User: How does a small helical binder cover a surface where greasy side chains lie among charged ones and exposed backbone? My target is a bacterial CheW-like domain-containing protein.

Target sequence: MKKKEKKKKNETQDIMPEKEISKDSDKTEGESDDLVKMVMFSLDQEIYGITIDQVVEIDRTMEITVVPDVPDFILGLIDLRGEIVPVVDPEKKFLLKRETPIDKRHIIICRARNGLFGMVVDEVFRILSFPRKEIDEAPALIKNKIHEDYLKGVGVLNDRVFVILDTEKILKPEELEKIKSTQ

Starting minibinder: MSEEEERDYSKFIRLMLMFDYLWKHGYTGSEEFREIFSKLERLVEKHPFLEELFDEVKEMLRSQ

Folding the sequences together gives this model.
């Protein structure tokens, strides 16, 4: 499944001699118009994506302050340039396994409906762009049977399927308010 | 529902989404498709209340 050099079409204009000028150094604007940018990350060896418009930043250094009297899916708080932001444990919130690497974590600062939260993930891979046509929304057949409205869609990366999350639906407004009220 | 049932329900839904994608895009011969289907089967064996959702998966397979 090796990617080839000829990503840039064959518009031939070209390369270093005469034909190497413009291989695949950049993406075309046409692709940008039809592309969805996502932060790709892993939780419990599963691949996930969040569209870039829902991500504020990614922090590898995790200075989480543990606080009492919060729900068990809240690891604590971080100070993001003067703003106090709660940090969610997605393994508890999404009801995943708790086998997380102890020492290598990223925190993704995400948009909620009424504020920001951090999400601790196992590994952030990259920001990648996907053709919109390769992204499926949750099918109506399944969607009508579920209460997990934070599951936005599905796509594929290197022959592995991944789930797309809607961060504005991960924390309900009342959950975020409850966390704030314990401060 | 118990905490374990809620956890496995959430997992089942994610697997259903992945299954649907692989099905619609023609990945039915892949290792990942087989692994996901097997995981769905095990969850139904563990939690009979998931059988209705699983019946819908089986319906999709029969429509082929």
């Amino acid at each position: 499944m090796k990617k080839k050099e000829k990503k840039k079409k064959n518009e031939t204009q070209d390369i270093m001699p005469e034909k190497e000028i413009s291989k695949d150094s950049d993406k075309t604007e046409g692709e940008s118009d039809d592309l969805v940018k996502m932060v790709m990350f892993s939780l419990d060896q599963e691949i996930y994506g969040i569209t870039i418009d829902q991500v504020v930043e990614i922090d590898r250094t995790m200075e989480i302050t543990v606080v009492p009297d919060v729900p068990d899916f809240i690891l604590g708080l971080i100070d993001l340039r003067g703003e106090i932001v709660p940090v969610v444990d997605p393994e508890k919130k999404f009801l995943l396994k708790r086998e997380t690497p102890i020492d290598k974590r990223h925190i993704i600062i995400c948009r909620a409906r009424n504020g920001l939260f951090g999400m601790v993930v196992d590994e952030v891979f990259r920001i990648l762009s996907f053709p919109r046509k390769e992204i499926d929304e949750a099918p109506a057949l399944i969607k009508n049977k579920i209460h997990e409205d934070y599951l936005k869609g599905v796509g594929v990366l290197n022959d592995r399927v991944f789930v797309i999350l809607d961060t504005e639906k991960i924390l309900k407004p009342e959950e975020l308010e409850k966390i704030k009220s314990t401060q | 529902m118990s905490e374990e049932e809620e956890r496995d329900y959430s997992k089942f839904i994610r697997l259903m989404l992945m299954f649907d994608y692989l099905w619609k895009h023609g990945y039915t011969g892949s290792e990942e498709f087989r692994e996901i289907f097997s995981k769905l089967e095990r969850l139904v064996e563990k939690h009979p209340f998931l059988e209705e959702l699983f019946d819908e998966v089986k319906e999709m397979l029969r429509s082929q």

Advisor: It has to bury nonpolar surface while leaving polar groups with either water or a partner. Every structure and outcome here is predicted, and none comes from measurement.

User: Binder Glu32, in helix 2, rests against target Arg160 and Val161 and hydrogen-bonds to the Val161 backbone. Would E32Q likely compromise the binder's hold?

Advisor: Unlikely; the predicted hold stays about the same. Gln32 keeps the backbone bond and the Arg160 contact, so the negative charge seems dispensable. The starting design remains the parent, on which the next mutation is made.

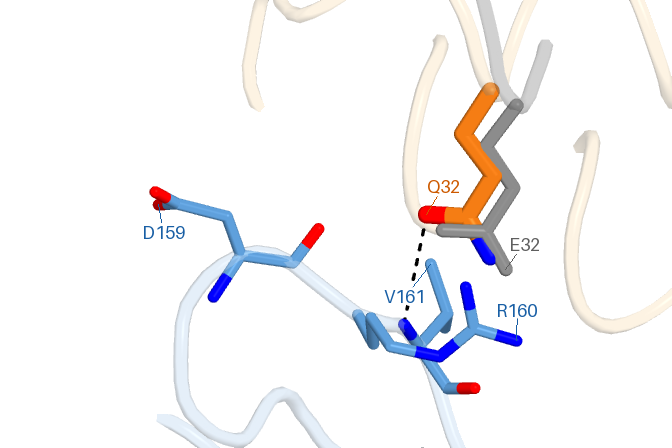
E32Q beside target Asp159, Arg160 and Val161, with the old side chain gray, the new one orange and target residues blue. Dashes in these pictures mark polar contacts in a single prediction; the discussion ignores those that don't recur across predictions.

User: Binder Val57, in helix 3, has no lasting target contact. So if I introduce V57L, does binding go down?

Advisor: No, predicted binding goes up. Leu57 reaches target Leu141, and the longer side chain probably adds enough hydrophobic packing to outweigh a few contacts lost elsewhere. This design becomes the parent.

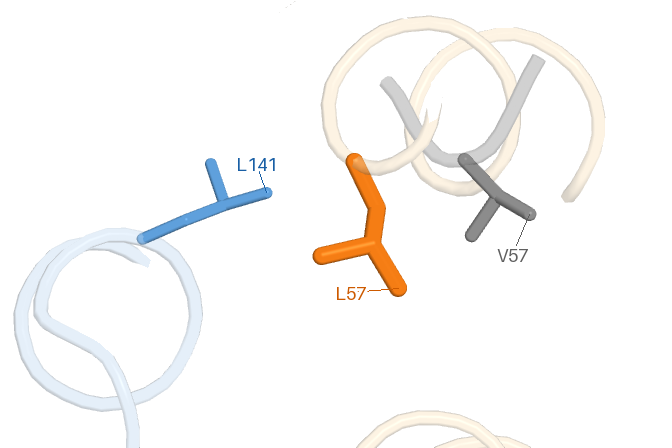
V57L beside target Leu141.

User: In binder helix 1, Ile13 touches target Ile146, while Asp20 lies against target Pro139, near the like-charged Asp136. Would I13S with D20G be considered affinity-maturing?

Advisor: No, the pair erodes predicted affinity. Ser13 only grazes Ile146 and Gly20 loses contact, although binder Lys24 gains a salt bridge to Asp136. Lost packing and a floppier helix could both contribute.

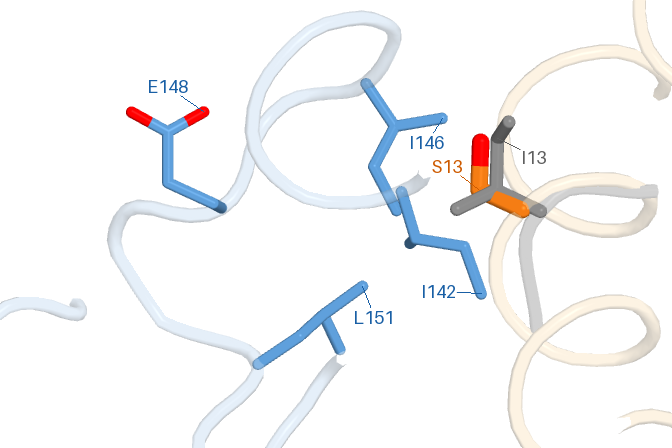
I13S among target Ile142, Ile146, Glu148 and Leu151.

User: Binder Tyr21, in helix 1, hydrogen-bonds to the target's Glu134 backbone and covers Glu134, Asp136, Val154, Gly155, Val156 and Val161. Could Y21A give a tighter hold?

Advisor: No, the modelled hold stays similar. Ala21 retains only Val154, but binder His25 now lies against target Glu134 and Val156. That shift, plus alanine's affinity for helical geometry, may compensate. The parent keeps Tyr21.

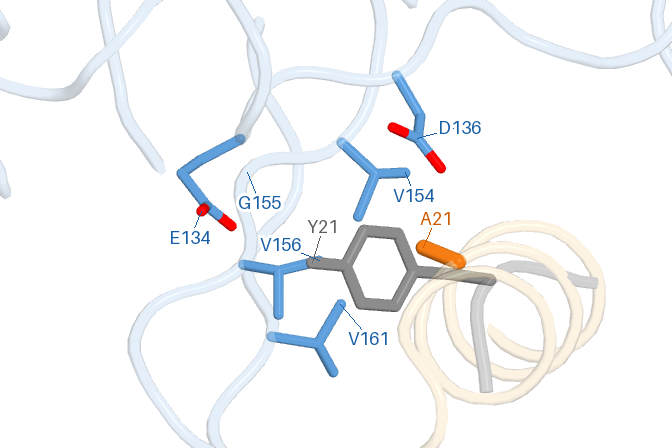
Y21A facing target Glu134, Asp136, Val154, Val156 and Val161.

User: Binder Ser30 sits in a loop with no persistent target contact. Does the S30V variant hold on more tightly?

Advisor: Seemingly not; its predicted grip loosens greatly. Val30 has no steady partner either, and binder Leu17 and Asp20 come away from target Pro139. Direct contacts don't explain the drop; perhaps valine distorts the loop.

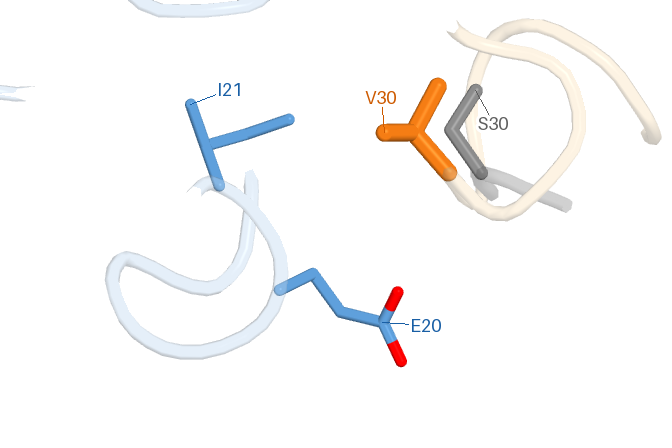
S30V with target Glu20 and Ile21, the old binder overlaid on the new pose.

User: Binder Asp20 touches target Pro139, and Tyr21 spans the target strands around Val154. Does D20H with Y21A improve binding, or is it a liability?

Advisor: Neither; it is predicted to be neutral, so the parent stands. His20 keeps Pro139 and Ala21 keeps Val154. Since Y21A alone is also neutral, removing the negative charge near target Asp136 appears to buy little.

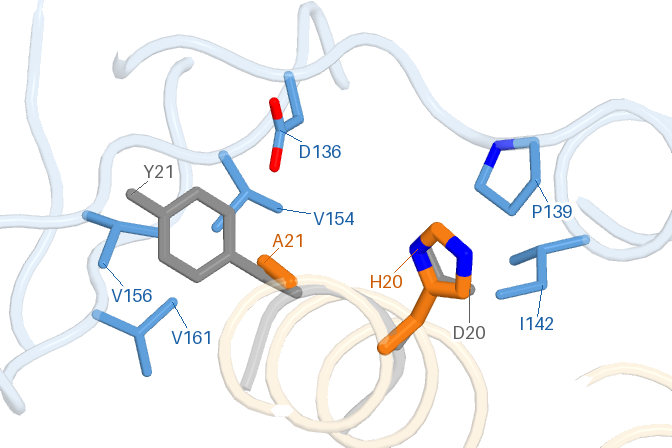
Y21A and D20H near target Asp136, Pro139 and Val154, the old binder overlaid on the new pose.

User: Binder Tyr9, in helix 1, brushes target Ile146, and Glu52, in helix 3, has no regular target partner. Would Y9E with E52P likely compromise the hold?

Advisor: Unlikely; the computed hold is about unchanged. Neither new residue engages the target. Proline often disrupts helices, but may be tolerated this near the start of one. Neither mutation is kept.

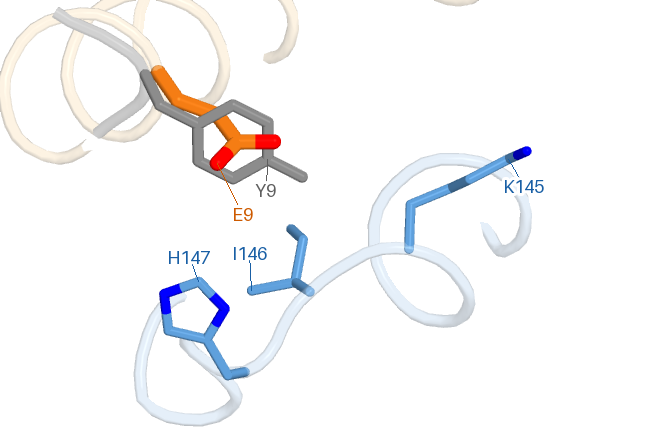
Y9E near target Lys145, Ile146 and His147.

User: Binder Arg14, in helix 1, leans on target Tyr48. So if I introduce R14W, does binding go down?

Advisor: Yes, predicted binding drops. Trp14 touches target Tyr48, Phe94, Leu151 and Val163, but binder Leu17 loses its packing with Pro139, as does Tyr21 with Glu134. The bulky ring may gain local contacts at the expense of how the whole helix sits.

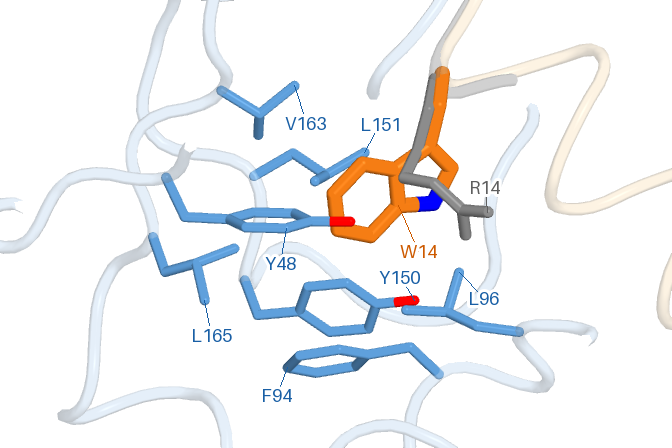
R14W among target Tyr48, Phe94, Leu151 and Val163.

User: Besides that Arg14 contact with target Tyr48, binder Glu56 in helix 3 touches target Leu141 and forms a salt bridge with Lys145. Would R14T with E56D count as affinity-maturing?

Advisor: No, it sharply erodes predicted affinity. Thr14 only skims target Leu151 and Val163, while Asp56 keeps the salt bridge but loses Leu141. Both may be too short, though their effects cannot be separated.

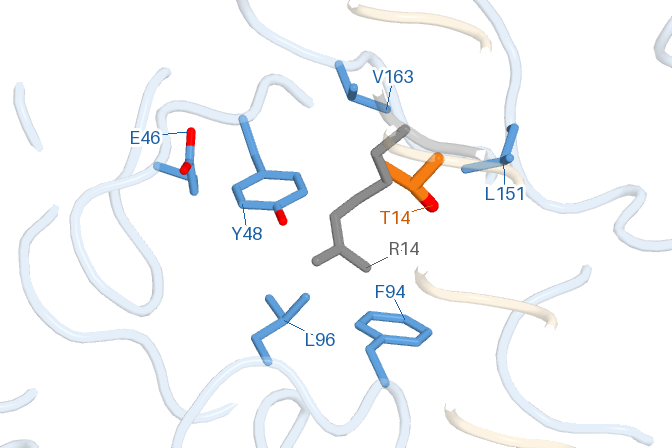
R14T near target Tyr48, Phe94, Leu151 and Val163.

User: Back to binder Asp20, against target Pro139. Could D20G alone give a tighter hold?

Advisor: No, the predicted hold is looser. Gly20 leaves Pro139, and binder Lys24 again pairs with target Asp136 without making up the loss. With histidine tolerated alongside Y21A, this position probably needs a side chain for packing or helix stability.

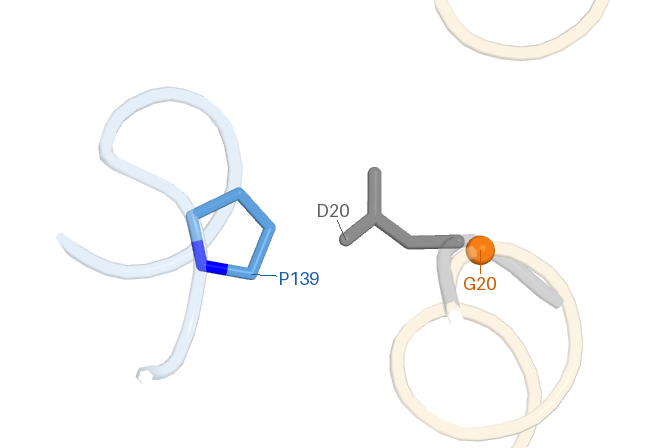
D20G beside target Pro139.

User: Binder Glu6, in helix 1, hardly reaches target Leu95, while Glu32 lies against target Arg160 and Val161. Does the variant with E6D and E32D hold on more tightly?

Advisor: Seemingly not; its modelled grip loosens. Asp6 still just brushes Leu95, and Asp32 trades packing for a salt bridge with Arg160. Aspartate's shorter reach or poorer helix propensity could matter at either position.

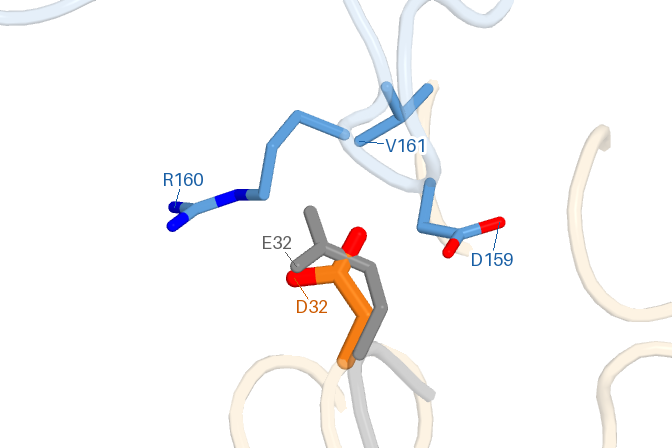
E32D beside target Asp159, Arg160 and Val161.

User: Binder Tyr21 still bonds to the target's Glu134 backbone and covers the strand valines. Does Y21V improve binding, or is it a liability?

Advisor: It is a large predicted liability. Val21 touches target Asp136, Val154 and Val156, while binder Ser10 loses its bond to the Phe94 backbone and Leu17 leaves Leu151. Alanine is tolerated, so losing the ring cannot be the whole cause. Valine's branching next to the backbone probably suits this helix poorly.

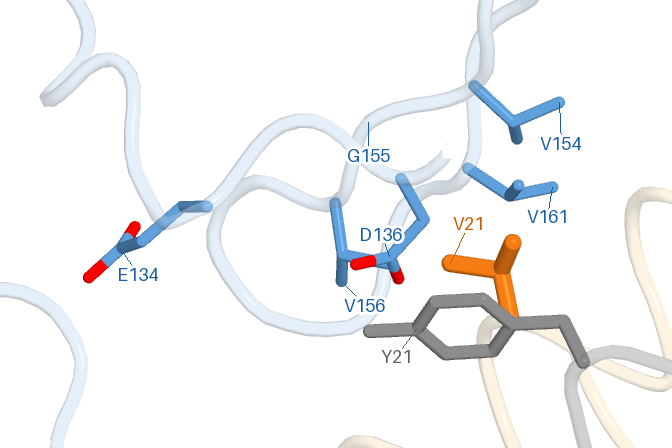
Y21V facing target Glu134, Asp136, Val154 and Val156.

User: Binder Leu53, in helix 3, lightly touches target Leu141, Lys145 and Ile146. Would L53V, together with Y21N over those strand valines, likely compromise the hold?

Advisor: Yes, severely, according to the prediction. The binder cannot be placed reliably, so its new contacts are unknown. Asparagine's weak helix propensity would fit the other results at position 21, but L53V may contribute.

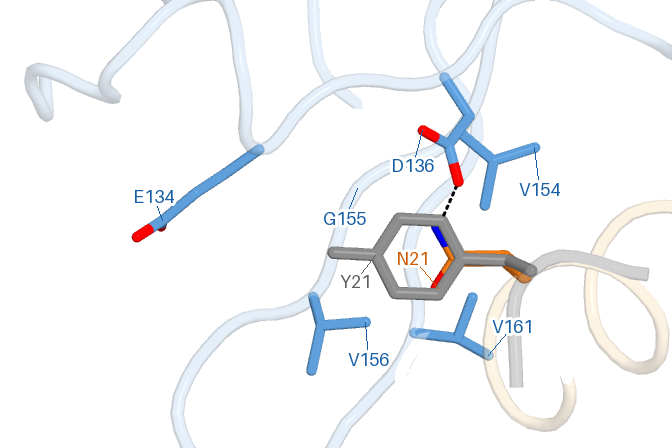
Y21N with target Glu134, Asp136, Val154 and Val156.

User: Binder Arg7, in helix 1, contacts target Leu96 in the parent, and Glu32 contacts target Arg160 and Val161. So if I introduce R7Y and E32Q, does binding go down?

Advisor: No, computed binding goes up. Tyr7 spreads across the target's Leu95, Leu96 and Lys97 loop, and binder Arg14 gains Leu96 and a bond to the Phe94 backbone. Gln32 touches Arg160 and bonds to the Val161 backbone. E32Q alone is neutral in the starting design, which points toward the aromatic ring, though R7Y is never tried alone. Both join V57L in the new parent.

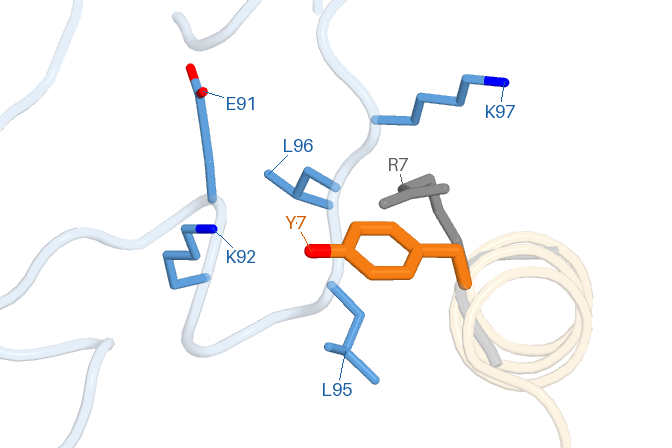
R7Y beside target Leu95, Leu96 and Lys97.

User: In binder helix 1, Ile13 nestles against target Ile146 and Glu148, and Leu22 against target Val161. Would I13W with L22V be an affinity-maturing change?

Advisor: No, expected affinity falls steeply. Trp13 meets target Ile142, Lys145 and Ile146, Val22 scarcely reaches Val161, and binder Tyr9, Asp20 and Glu56 lose packing. Crowding at one position, a gap at the other, or both may be responsible.

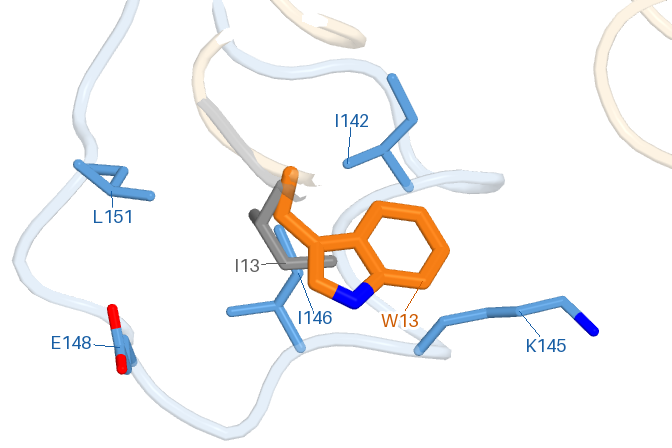
I13W among target Ile142, Lys145, Ile146 and Glu148.

User: Binder Tyr7 covers target Leu95, Leu96 and Lys97, and Tyr9 now rests on target Ile146. Could Y7R with Y9E give a tighter hold?

Advisor: No, a looser one is predicted. Arg7 keeps only Leu95, and Glu9 makes no lasting contact. Y9E is tolerated alongside E52P, so losing Tyr7 is the likelier cause, although Tyr9 is more engaged in this parent.

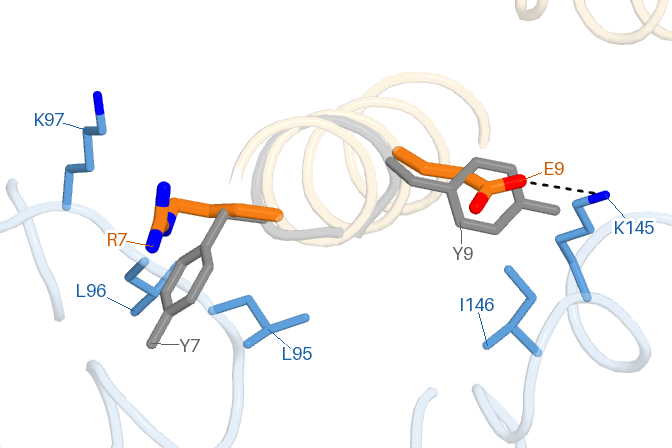
Y7R and Y9E near target Leu95, Leu96, Lys97 and Ile146, the old binder overlaid on the new pose.

User: Binder Tyr7 lies on that same loop, while Glu56 touches target Leu141 and pairs with Lys145. Does Y7H with E56L improve binding, or is it a liability?

Advisor: It is a predicted liability. His7 touches target Lys92 and Leu96 and bonds to the Lys92 backbone, but leaves Leu95 and Lys97. Leu56 contacts Leu141 and Lys145 with no salt bridge, and binder Leu57 loses Leu141. Either mutation could account for the decline.

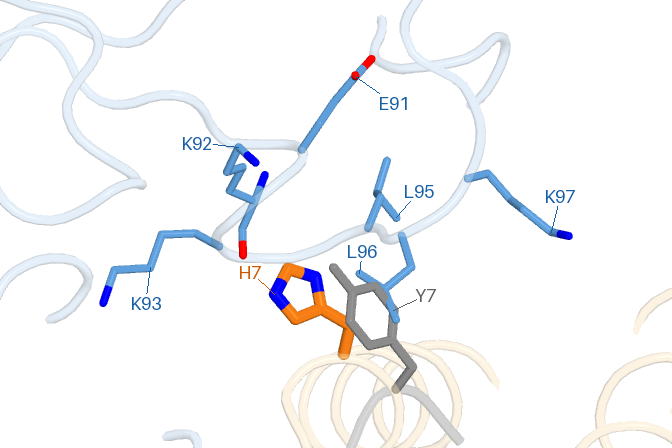
Y7H near target Lys92, Leu95, Leu96 and Lys97.

User: Which design is best overall?

Advisor: The one carrying R7Y, E32Q and V57L. It is predicted to bind far better than the start, with a confidently modelled interface.

Final sequence: MSEEEEYDYSKFIRLMLMFDYLWKHGYTGSEQFREIFSKLERLVEKHPFLEELFDELKEMLRSQ

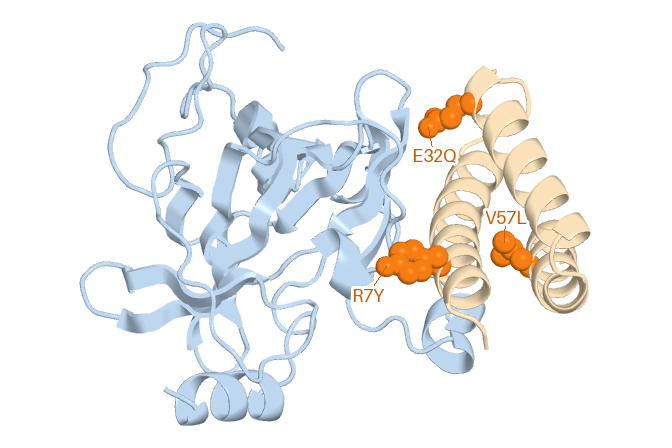
The final complex, with the target pale blue, the binder pale orange and the R7Y, E32Q and V57L side chains as orange spheres.

User: What does this target want from a binder?

Advisor: The predictions favor a well-seated helix 1, with binder Ile13, Met16, Leu17, Met18 and Leu22 covering the nonpolar surface of target Ile142, Ile146, Leu151, Val154 and Val161, and binder Ser10 and Arg14 bonding to the Phe94 backbone. Around that core, they favor leucine at binder position 57 to reach target Leu141, and probably tyrosine at 7 over the Leu95 loop. Glutamate or glutamine suits position 32 beside target Arg160, and the best design keeps Glu56, which both packs and pairs with target Lys145. Position 21 accepts tyrosine or alanine.

They disfavor glycine at binder position 20, valine at 21 or 30, and tryptophan at 14. Paired mutations also caution, less directly, against greatly resizing Ile13 or shortening Arg14, Leu22, Glu32 and Glu56. Extra contacts or a new salt bridge do not by themselves ensure better predicted binding.